User: The target is a bacterial OmpA-like domain-containing protein.
Target sequence: MQTVFRHMLSGWISAAVLLFVGENSYACDGSGNLPGQNFDLMFEQNAATVSEEQAKKLEDWVSKMLLQFPIREGVGVSGVAEPVETDPEELSARRAESARQLLVHLGLNKERYAVHSYVYERMSVQDDENAKRAEITLLPGCPDNCCVNK
Starting nanobody, numbered sequentially: QVQLQESGGGLEQAGDSLRLSCAASGLTRNSNIIGWFRQAPGKEREFVAYIDIRSGSTYYTNSVKGRFTISRDNAKNTVYLQMNSLKPEDTAVYYCARITMGFPEEAERYADYWGQGTQVTVSS

Co-folded model of the target and the binder:
Amino acid sequence: MQTVFRHMLSGWISAAVLLFVGENSYACDGSGNLPGQNFDLMFEQNAATVSEEQAKKLEDWVSKMLLQFPIREGVGVSGVAEPVETDPEELSARRAESARQLLVHLGLNKERYAVHSYVYERMSVQDDENAKRAEITLLPGCPDNCCVNK
Amino acid sequence: QVQLQESGGGLEQAGDSLRLSCAASGLTRNSNIIGWFRQAPGKEREFVAYIDIRSGSTYYTNSVKGRFTISRDNAKNTVYLQMNSLKPEDTAVYYCARITMGFPEEAERYADYWGQGTQVTVSS
């Protein structure tokens, strides 16, 4: 009984690991870009300043991105504010700019930037619990892991 | 996985209107730009328009500006291309694609998932 149970648990763990690895695998279909790498930079209500804790998390993420992806096609930044926040259109834009400036300071300073902002709108029953953020995407380029000229 | 399905292509006369649909599934929060491209016989594929389905921001290539309108229905996970005042030069296979970064001048470079295409033919 224990031997069968251990083999079944080992099989489930291996399948779960394969699923996570498979979901994080890079695809090289189309123009040779790898899947975007994402980070959410969180803000306090009505704030566009980056907290010390969030700046540290972003620094760690950027360091990982620079190490893992030497070729980078671009960085996307979307500032987001909740409708209940003060002047949320302006706040969302300030969050995007704060994030962009910090990313450049942390070493993503050679990349093209696409910067946007919006006020969060509920779109489904699966709402974001906290949309006070800047959504950051780094787009890796070839020839990084799988993208070859063909 | 991201999947895109075009529909609504057909044969039209110059001056007519046609609406294309792109049904999208598997989009994530950070994969929210859908674009239309077209490829005429013997030509390279060219960018037509895109929309950021979360922010509503749009961009159009100059040759379609004022004639084509891109829009979204987020409840249906569908993007539309309304094509008015059709010209024979609009004859092409139309593709929808997910675009990872909103750099309009190089939009195809940043497209990573594609539909199969739908044919639009405009006769004079």

Advisor: The structures and effects described here are computed by a structural model and remain unverified by measurement.

User: Would Ala111→Arg in the binder's CDR3 disrupt binding?

Advisor: Yes, severely, by prediction. Ala111 hydrogen-bonds through its backbone to target Ser31. With arginine, the model cannot place the binder reliably. A long, charged side chain may unsettle this part of the loop.

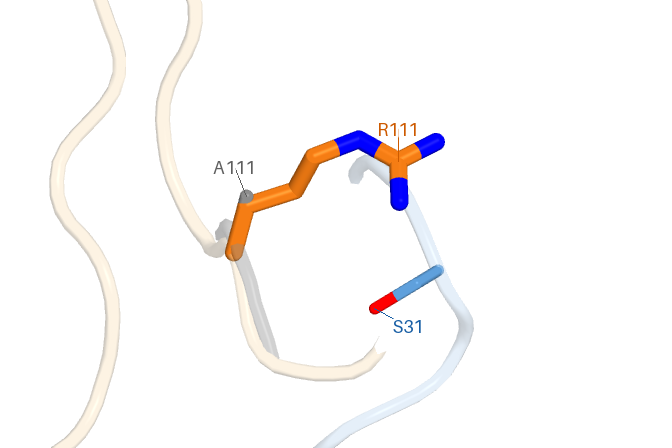
Ala111→Arg overlaid on the earlier pose near target Ser31, with the old side chain gray, the new one orange and target residues blue. Each close-up shows one of several predicted models, with close polar atoms joined by dashes; the discussion ignores those that don't recur across predictions.

User: Would Tyr110→Asp, next door, hurt how this binder sticks?

Advisor: Yes, it's predicted to hurt. The tyrosine rests against target Glu73 and Leu139, while the variant has no dependable binding arrangement. Aspartate probably both loses the ring's hydrophobic contact and repels Glu73.

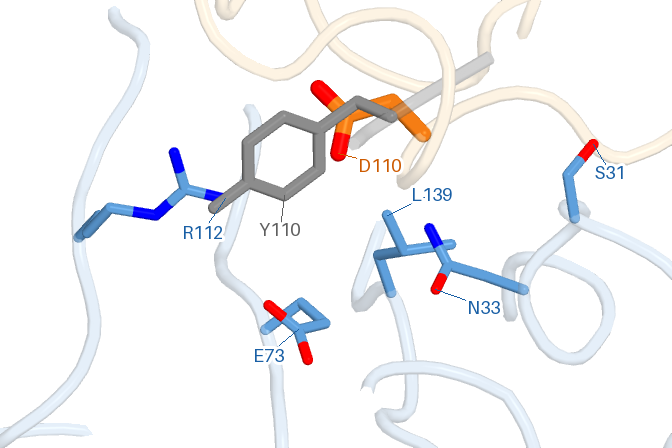
Tyr110→Asp with target Asn33, Glu73 and Leu139.

User: How's binding affected by Ala111→Tyr?

Advisor: Very negatively, in the model. The complex again becomes uncertain, leaving no clear counterpart to the backbone bond with target Ser31. Since neutral tyrosine fares like arginine, bulk is a likelier problem than charge.

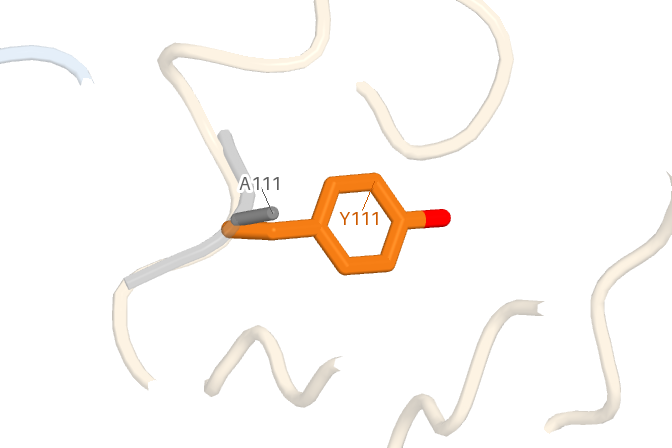
Ala111→Tyr overlaid on the earlier pose, with no target residue near enough to draw.

User: Before I order Glu106→Asp in CDR3, does it hurt binding?

Advisor: No, it's expected to help, and this variant becomes the baseline. Both acids form a salt bridge with target Arg112, but the shorter one may seat the loop differently. Binder Tyr110 gains a hydrogen bond to target Glu73, while binder Met101 loses contact with target Gly74 and binder Arg109 loses its backbone bond to target Asn33.

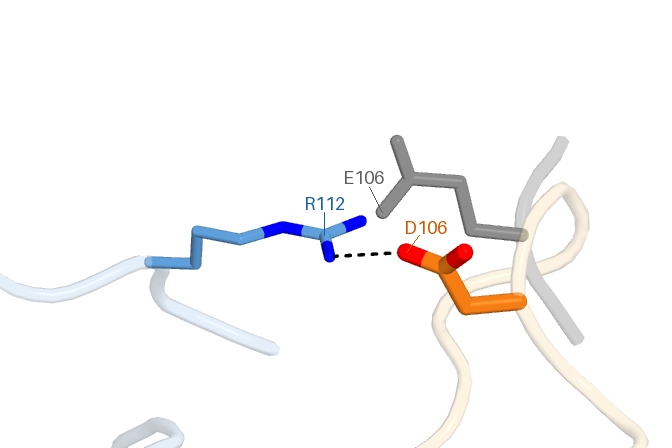
Glu106→Asp with target Arg112.

User: Would Arg54→Trp in CDR2, together with Met101→Ile in CDR3, disrupt binding?

Advisor: Yes, the predicted loss is large. Tryptophan keeps arginine's contact with target Tyr118 and adds Met123. Methionine lies across target Val75, Gly76, Ala114 and Leu139, whereas isoleucine reaches only the Gly74 to Gly76 stretch. Binder Tyr110 also loses its bond to target Glu73. The shorter, branched side chain may cover this strand surface poorly, but either edit could be responsible.

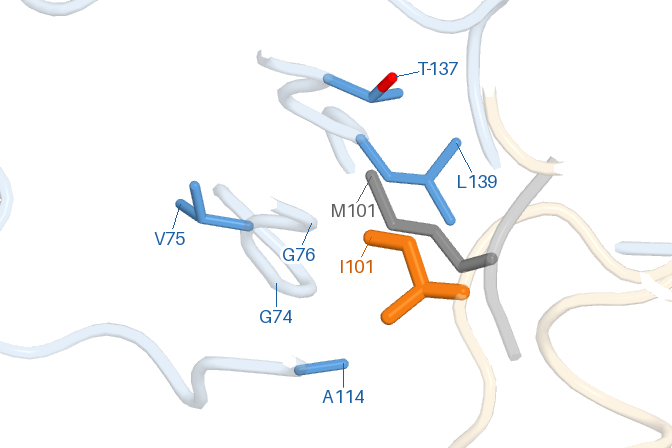
Met101→Ile with target Gly74, Val75, Gly76, Ala114 and Leu139.

User: Would Arg54→Tyr alone hurt how it sticks?

Advisor: Yes, it's predicted to hurt badly. Tyrosine also touches target Tyr118 and Met123, and binder Arg109 regains its backbone bond to target Asn33, so the contacts don't explain the drop. Arginine's charge may matter, since it pairs with target Glu135 in the starting design.

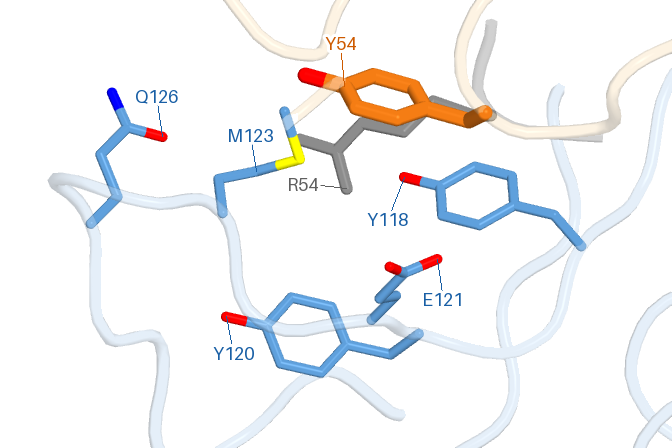
Arg54→Tyr with target Tyr118, Glu121 and Met123.

User: How's binding affected by Arg109→Asn in CDR3?

Advisor: Negatively, the model suggests. Arginine makes a salt bridge with target Glu73 and a hydrogen bond to Asn145, while asparagine offers only a backbone bond to target Ser31. Binder Tyr110's hydrogen bond moves from the side chain of Glu73 to its backbone. Losing the charge pair is a plausible cause.

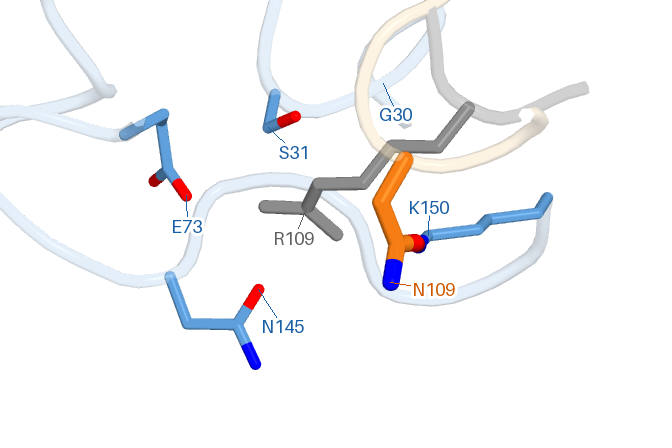
Arg109→Asn with target Ser31, Glu73 and Asn145.

User: Before Phe103→Glu with Tyr110→Leu goes on the order sheet, does that CDR3 pair hurt binding?

Advisor: Yes, predicted binding suffers greatly. Phe103 covers target Gly74, Arg112, Tyr113 and Ala114, and Tyr110 meets target Glu73 and Leu139. Without the two rings, the model finds no convincing complex. Lost hydrophobic surface probably matters, though the edits can't be judged separately.

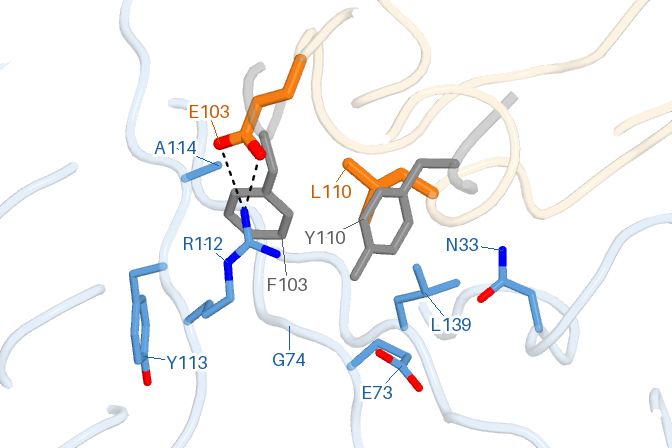
Phe103→Glu and Tyr110→Leu with target Glu73, Gly74, Arg112, Ala114 and Leu139.

User: Would Asp52→Asn in CDR2 disrupt binding?

Advisor: Yes, binding is expected to weaken. Aspartate grazes target His116 and asparagine grazes target Glu135, but the binder as a whole moves. Its Arg54 gains a salt bridge to target Asp40, while its Arg29 stops resting against target Arg133 and Glu135. The aspartate may help position the binder indirectly.

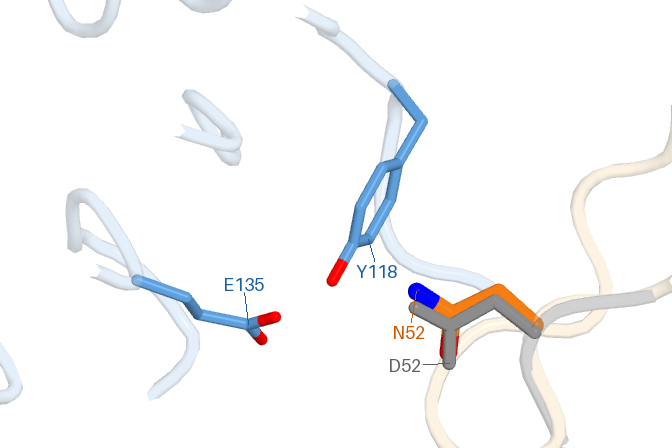
Asp52→Asn with target Tyr118 and Glu135, the old binder overlaid on the new pose.

User: Would Arg54→Tyr plus Ser55→Gly in CDR2 hurt how it sticks?

Advisor: Yes, considerably, according to the prediction. Tyrosine again adds target Met123 to the Tyr118 contact. Serine skims target His116, Ser117 and Tyr118, and glycine only the last. The binder shifts, and its Tyr110 loses the bond to target Glu73. Arg54→Tyr is already costly alone, and glycine doesn't rescue it.

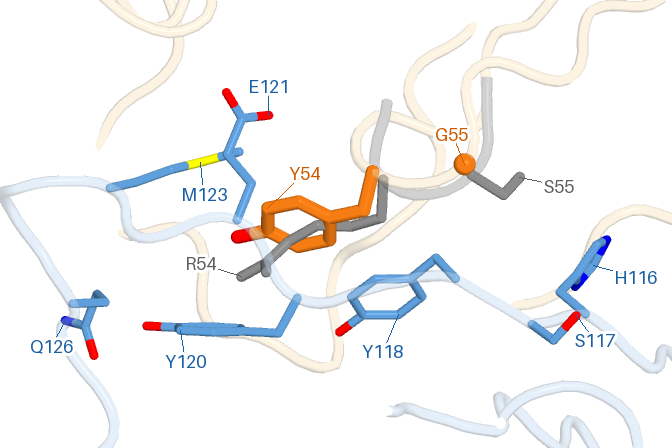
Arg54→Tyr and Ser55→Gly with target His116, Ser117, Tyr118 and Met123.

User: How's binding affected by Ser55→Gln with Arg109→Glu?

Advisor: The computed effect is strongly negative. Glutamine goes beyond serine's light touch, bonding to the backbone of target Ser117 and leaning on Tyr118. Glu109 makes a backbone bond to target Asn33, but replaces the salt bridge to Glu73 with a like charge. The binder moves, its Met101 leaving target Leu139 and its Arg29 leaving Glu135. Repulsion would fit the asparagine result at 109, though this pair doesn't isolate it.

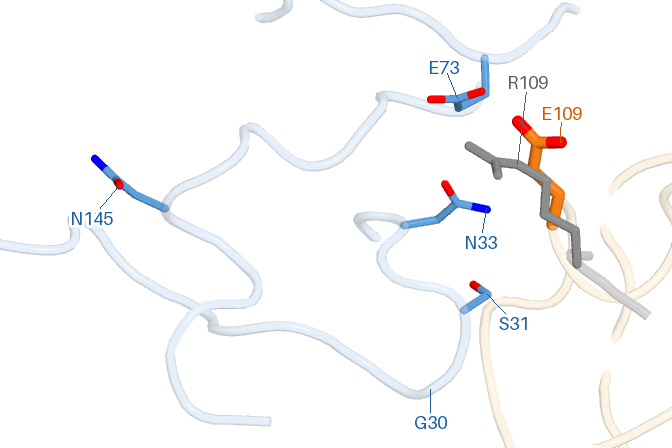
Arg109→Glu with target Asn33, Glu73 and Asn145.

User: Before I order Phe103→His, does it hurt binding?

Advisor: Yes, predicted binding falls sharply. Phenylalanine sits against target Gly74 and Arg112 to Ala114, but with histidine the binder's placement is uncertain. A smaller, more polar ring apparently suits this patch poorly.

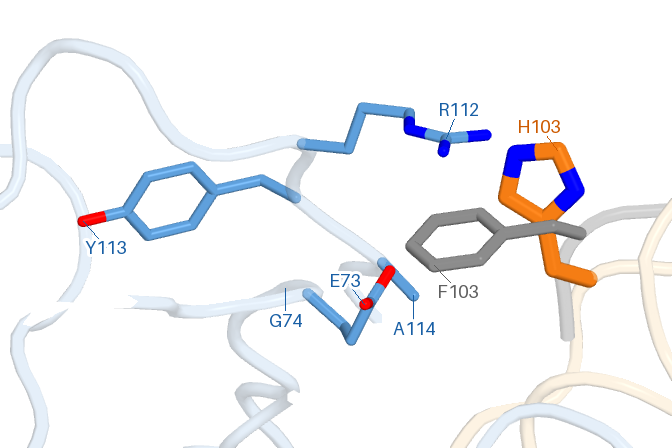
Phe103→His with target Gly74, Arg112, Tyr113 and Ala114.

User: Would Tyr110→Phe disrupt binding?

Advisor: No, it enhances predicted binding, and joins Asp106 in the baseline. Removing the hydroxyl gives up the hydrogen bond to target Glu73, but the ring stays against Glu73 and Leu139 and also meets Asn33. Binder Met101 regains target Gly74, although binder Arg109 now lies near the like-charged target Arg112. The ring seems to matter more than the hydrogen bond.

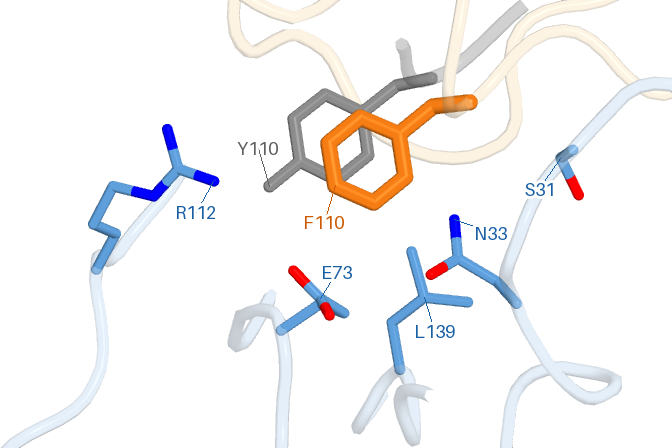
Tyr110→Phe with target Asn33, Glu73 and Leu139.

User: Would the binder edits Ser31→Asn in CDR1 and Thr100→Gln in CDR3 hurt how it sticks?

Advisor: No, they should help, the model says, and both enter the baseline. Binder position 31 has no lasting target contact either way. Threonine only brushes target Asn33 and Leu139, whereas the longer glutamine hydrogen-bonds to Asn33 and the backbone of Leu34, and rests on Leu139. That suggests an amide suits this target loop, but neither edit is tested alone.

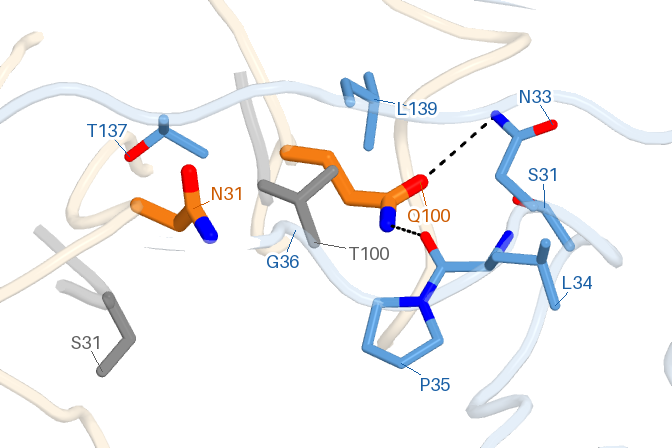
Thr100→Gln and binder Ser31→Asn with target Asn33, Leu34 and Leu139.

User: How's binding affected by Phe103→Tyr with the binder's Tyr113→Gln, both in CDR3?

Advisor: Very negatively, by prediction. Tyr103 bonds to the backbone of target Arg112 and still touches Arg112 and Ala114, but loses target Gly74 and Tyr113. Binder Met101 trades target Gly74 and Thr137 for Ala114. The hydroxyl may displace the ring. Binder position 113 has no consistent target contact before or after, though it could affect the loop's shape.

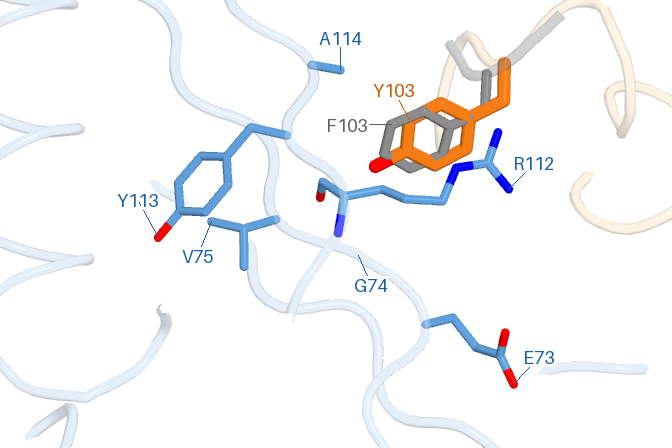
Phe103→Tyr with target Gly74, Arg112, Tyr113 and Ala114.

User: Before I put Ser55→Trp on the order sheet, does it hurt binding?

Advisor: Yes, binding is expected to suffer badly, so the baseline stands. Tryptophan presses against target His116 and Tyr118, which serine only skims, and binder Asn30 gains a hydrogen bond to target Asn38. These contacts don't account for the loss; the bulk may strain CDR2.

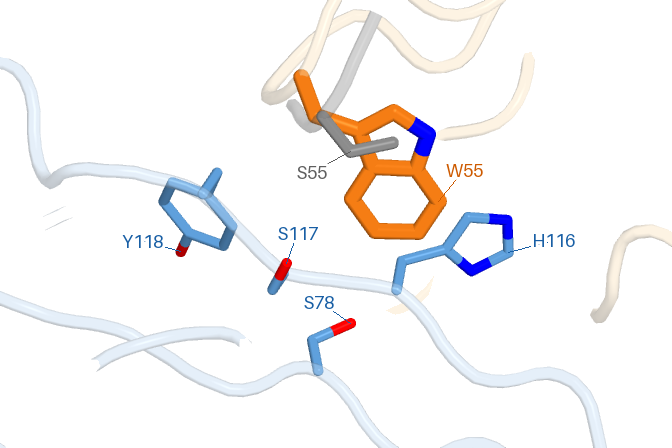
Ser55→Trp with target His116, Ser117 and Tyr118.

User: Which design is best overall, and what does this target want?

Advisor: The best carries Ser31→Asn, Thr100→Gln, Glu106→Asp and Tyr110→Phe. It has a confidently modelled interface and is predicted to bind far better than the starting nanobody.
Final sequence: QVQLQESGGGLEQAGDSLRLSCAASGLTRNNNIIGWFRQAPGKEREFVAYIDIRSGSTYYTNSVKGRFTISRDNAKNTVYLQMNSLKPEDTAVYYCARIQMGFPEDAERFADYWGQGTQVTVSS

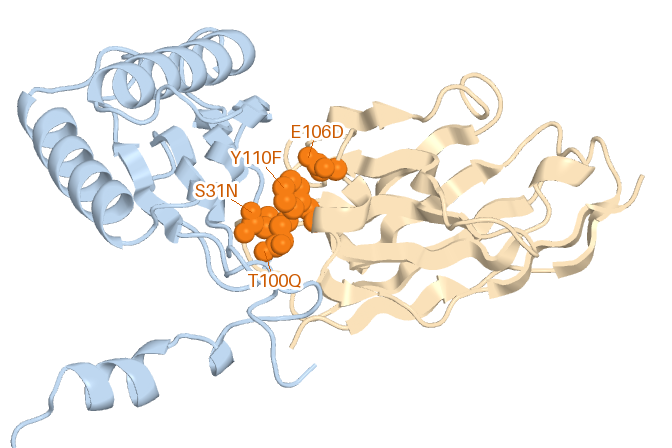
The final complex, with the target pale blue, the binder pale orange and side chains that differ from the start as orange spheres.

The predictions favor a hydrophobic center in CDR3: Met101 across target Gly74 to Gly76, Thr137 and Leu139, Phe103 against target Arg112 to Ala114, and Phe110 on target Glu73 and Leu139.

Around it, they favor matched charges and polar groups. Binder Glu105 and Asp106 pair with target Arg112, Arg109 with target Glu73, and Arg29 with target Asp40 and Glu135. Binder Gln100 bonds to the target loop at Asn33 and Leu34. In CDR2, they favor keeping Asp52, Arg54 and Ser55, the last two beside target Tyr118.

On the binder, they argue against bulk at 111 or 55, aromatic rings at 54, more polar residues at 103, loss of the positive charge at 109, and acids facing target Glu73, although some of that evidence comes from paired edits. Extra contacts alone do not reliably improve predicted binding.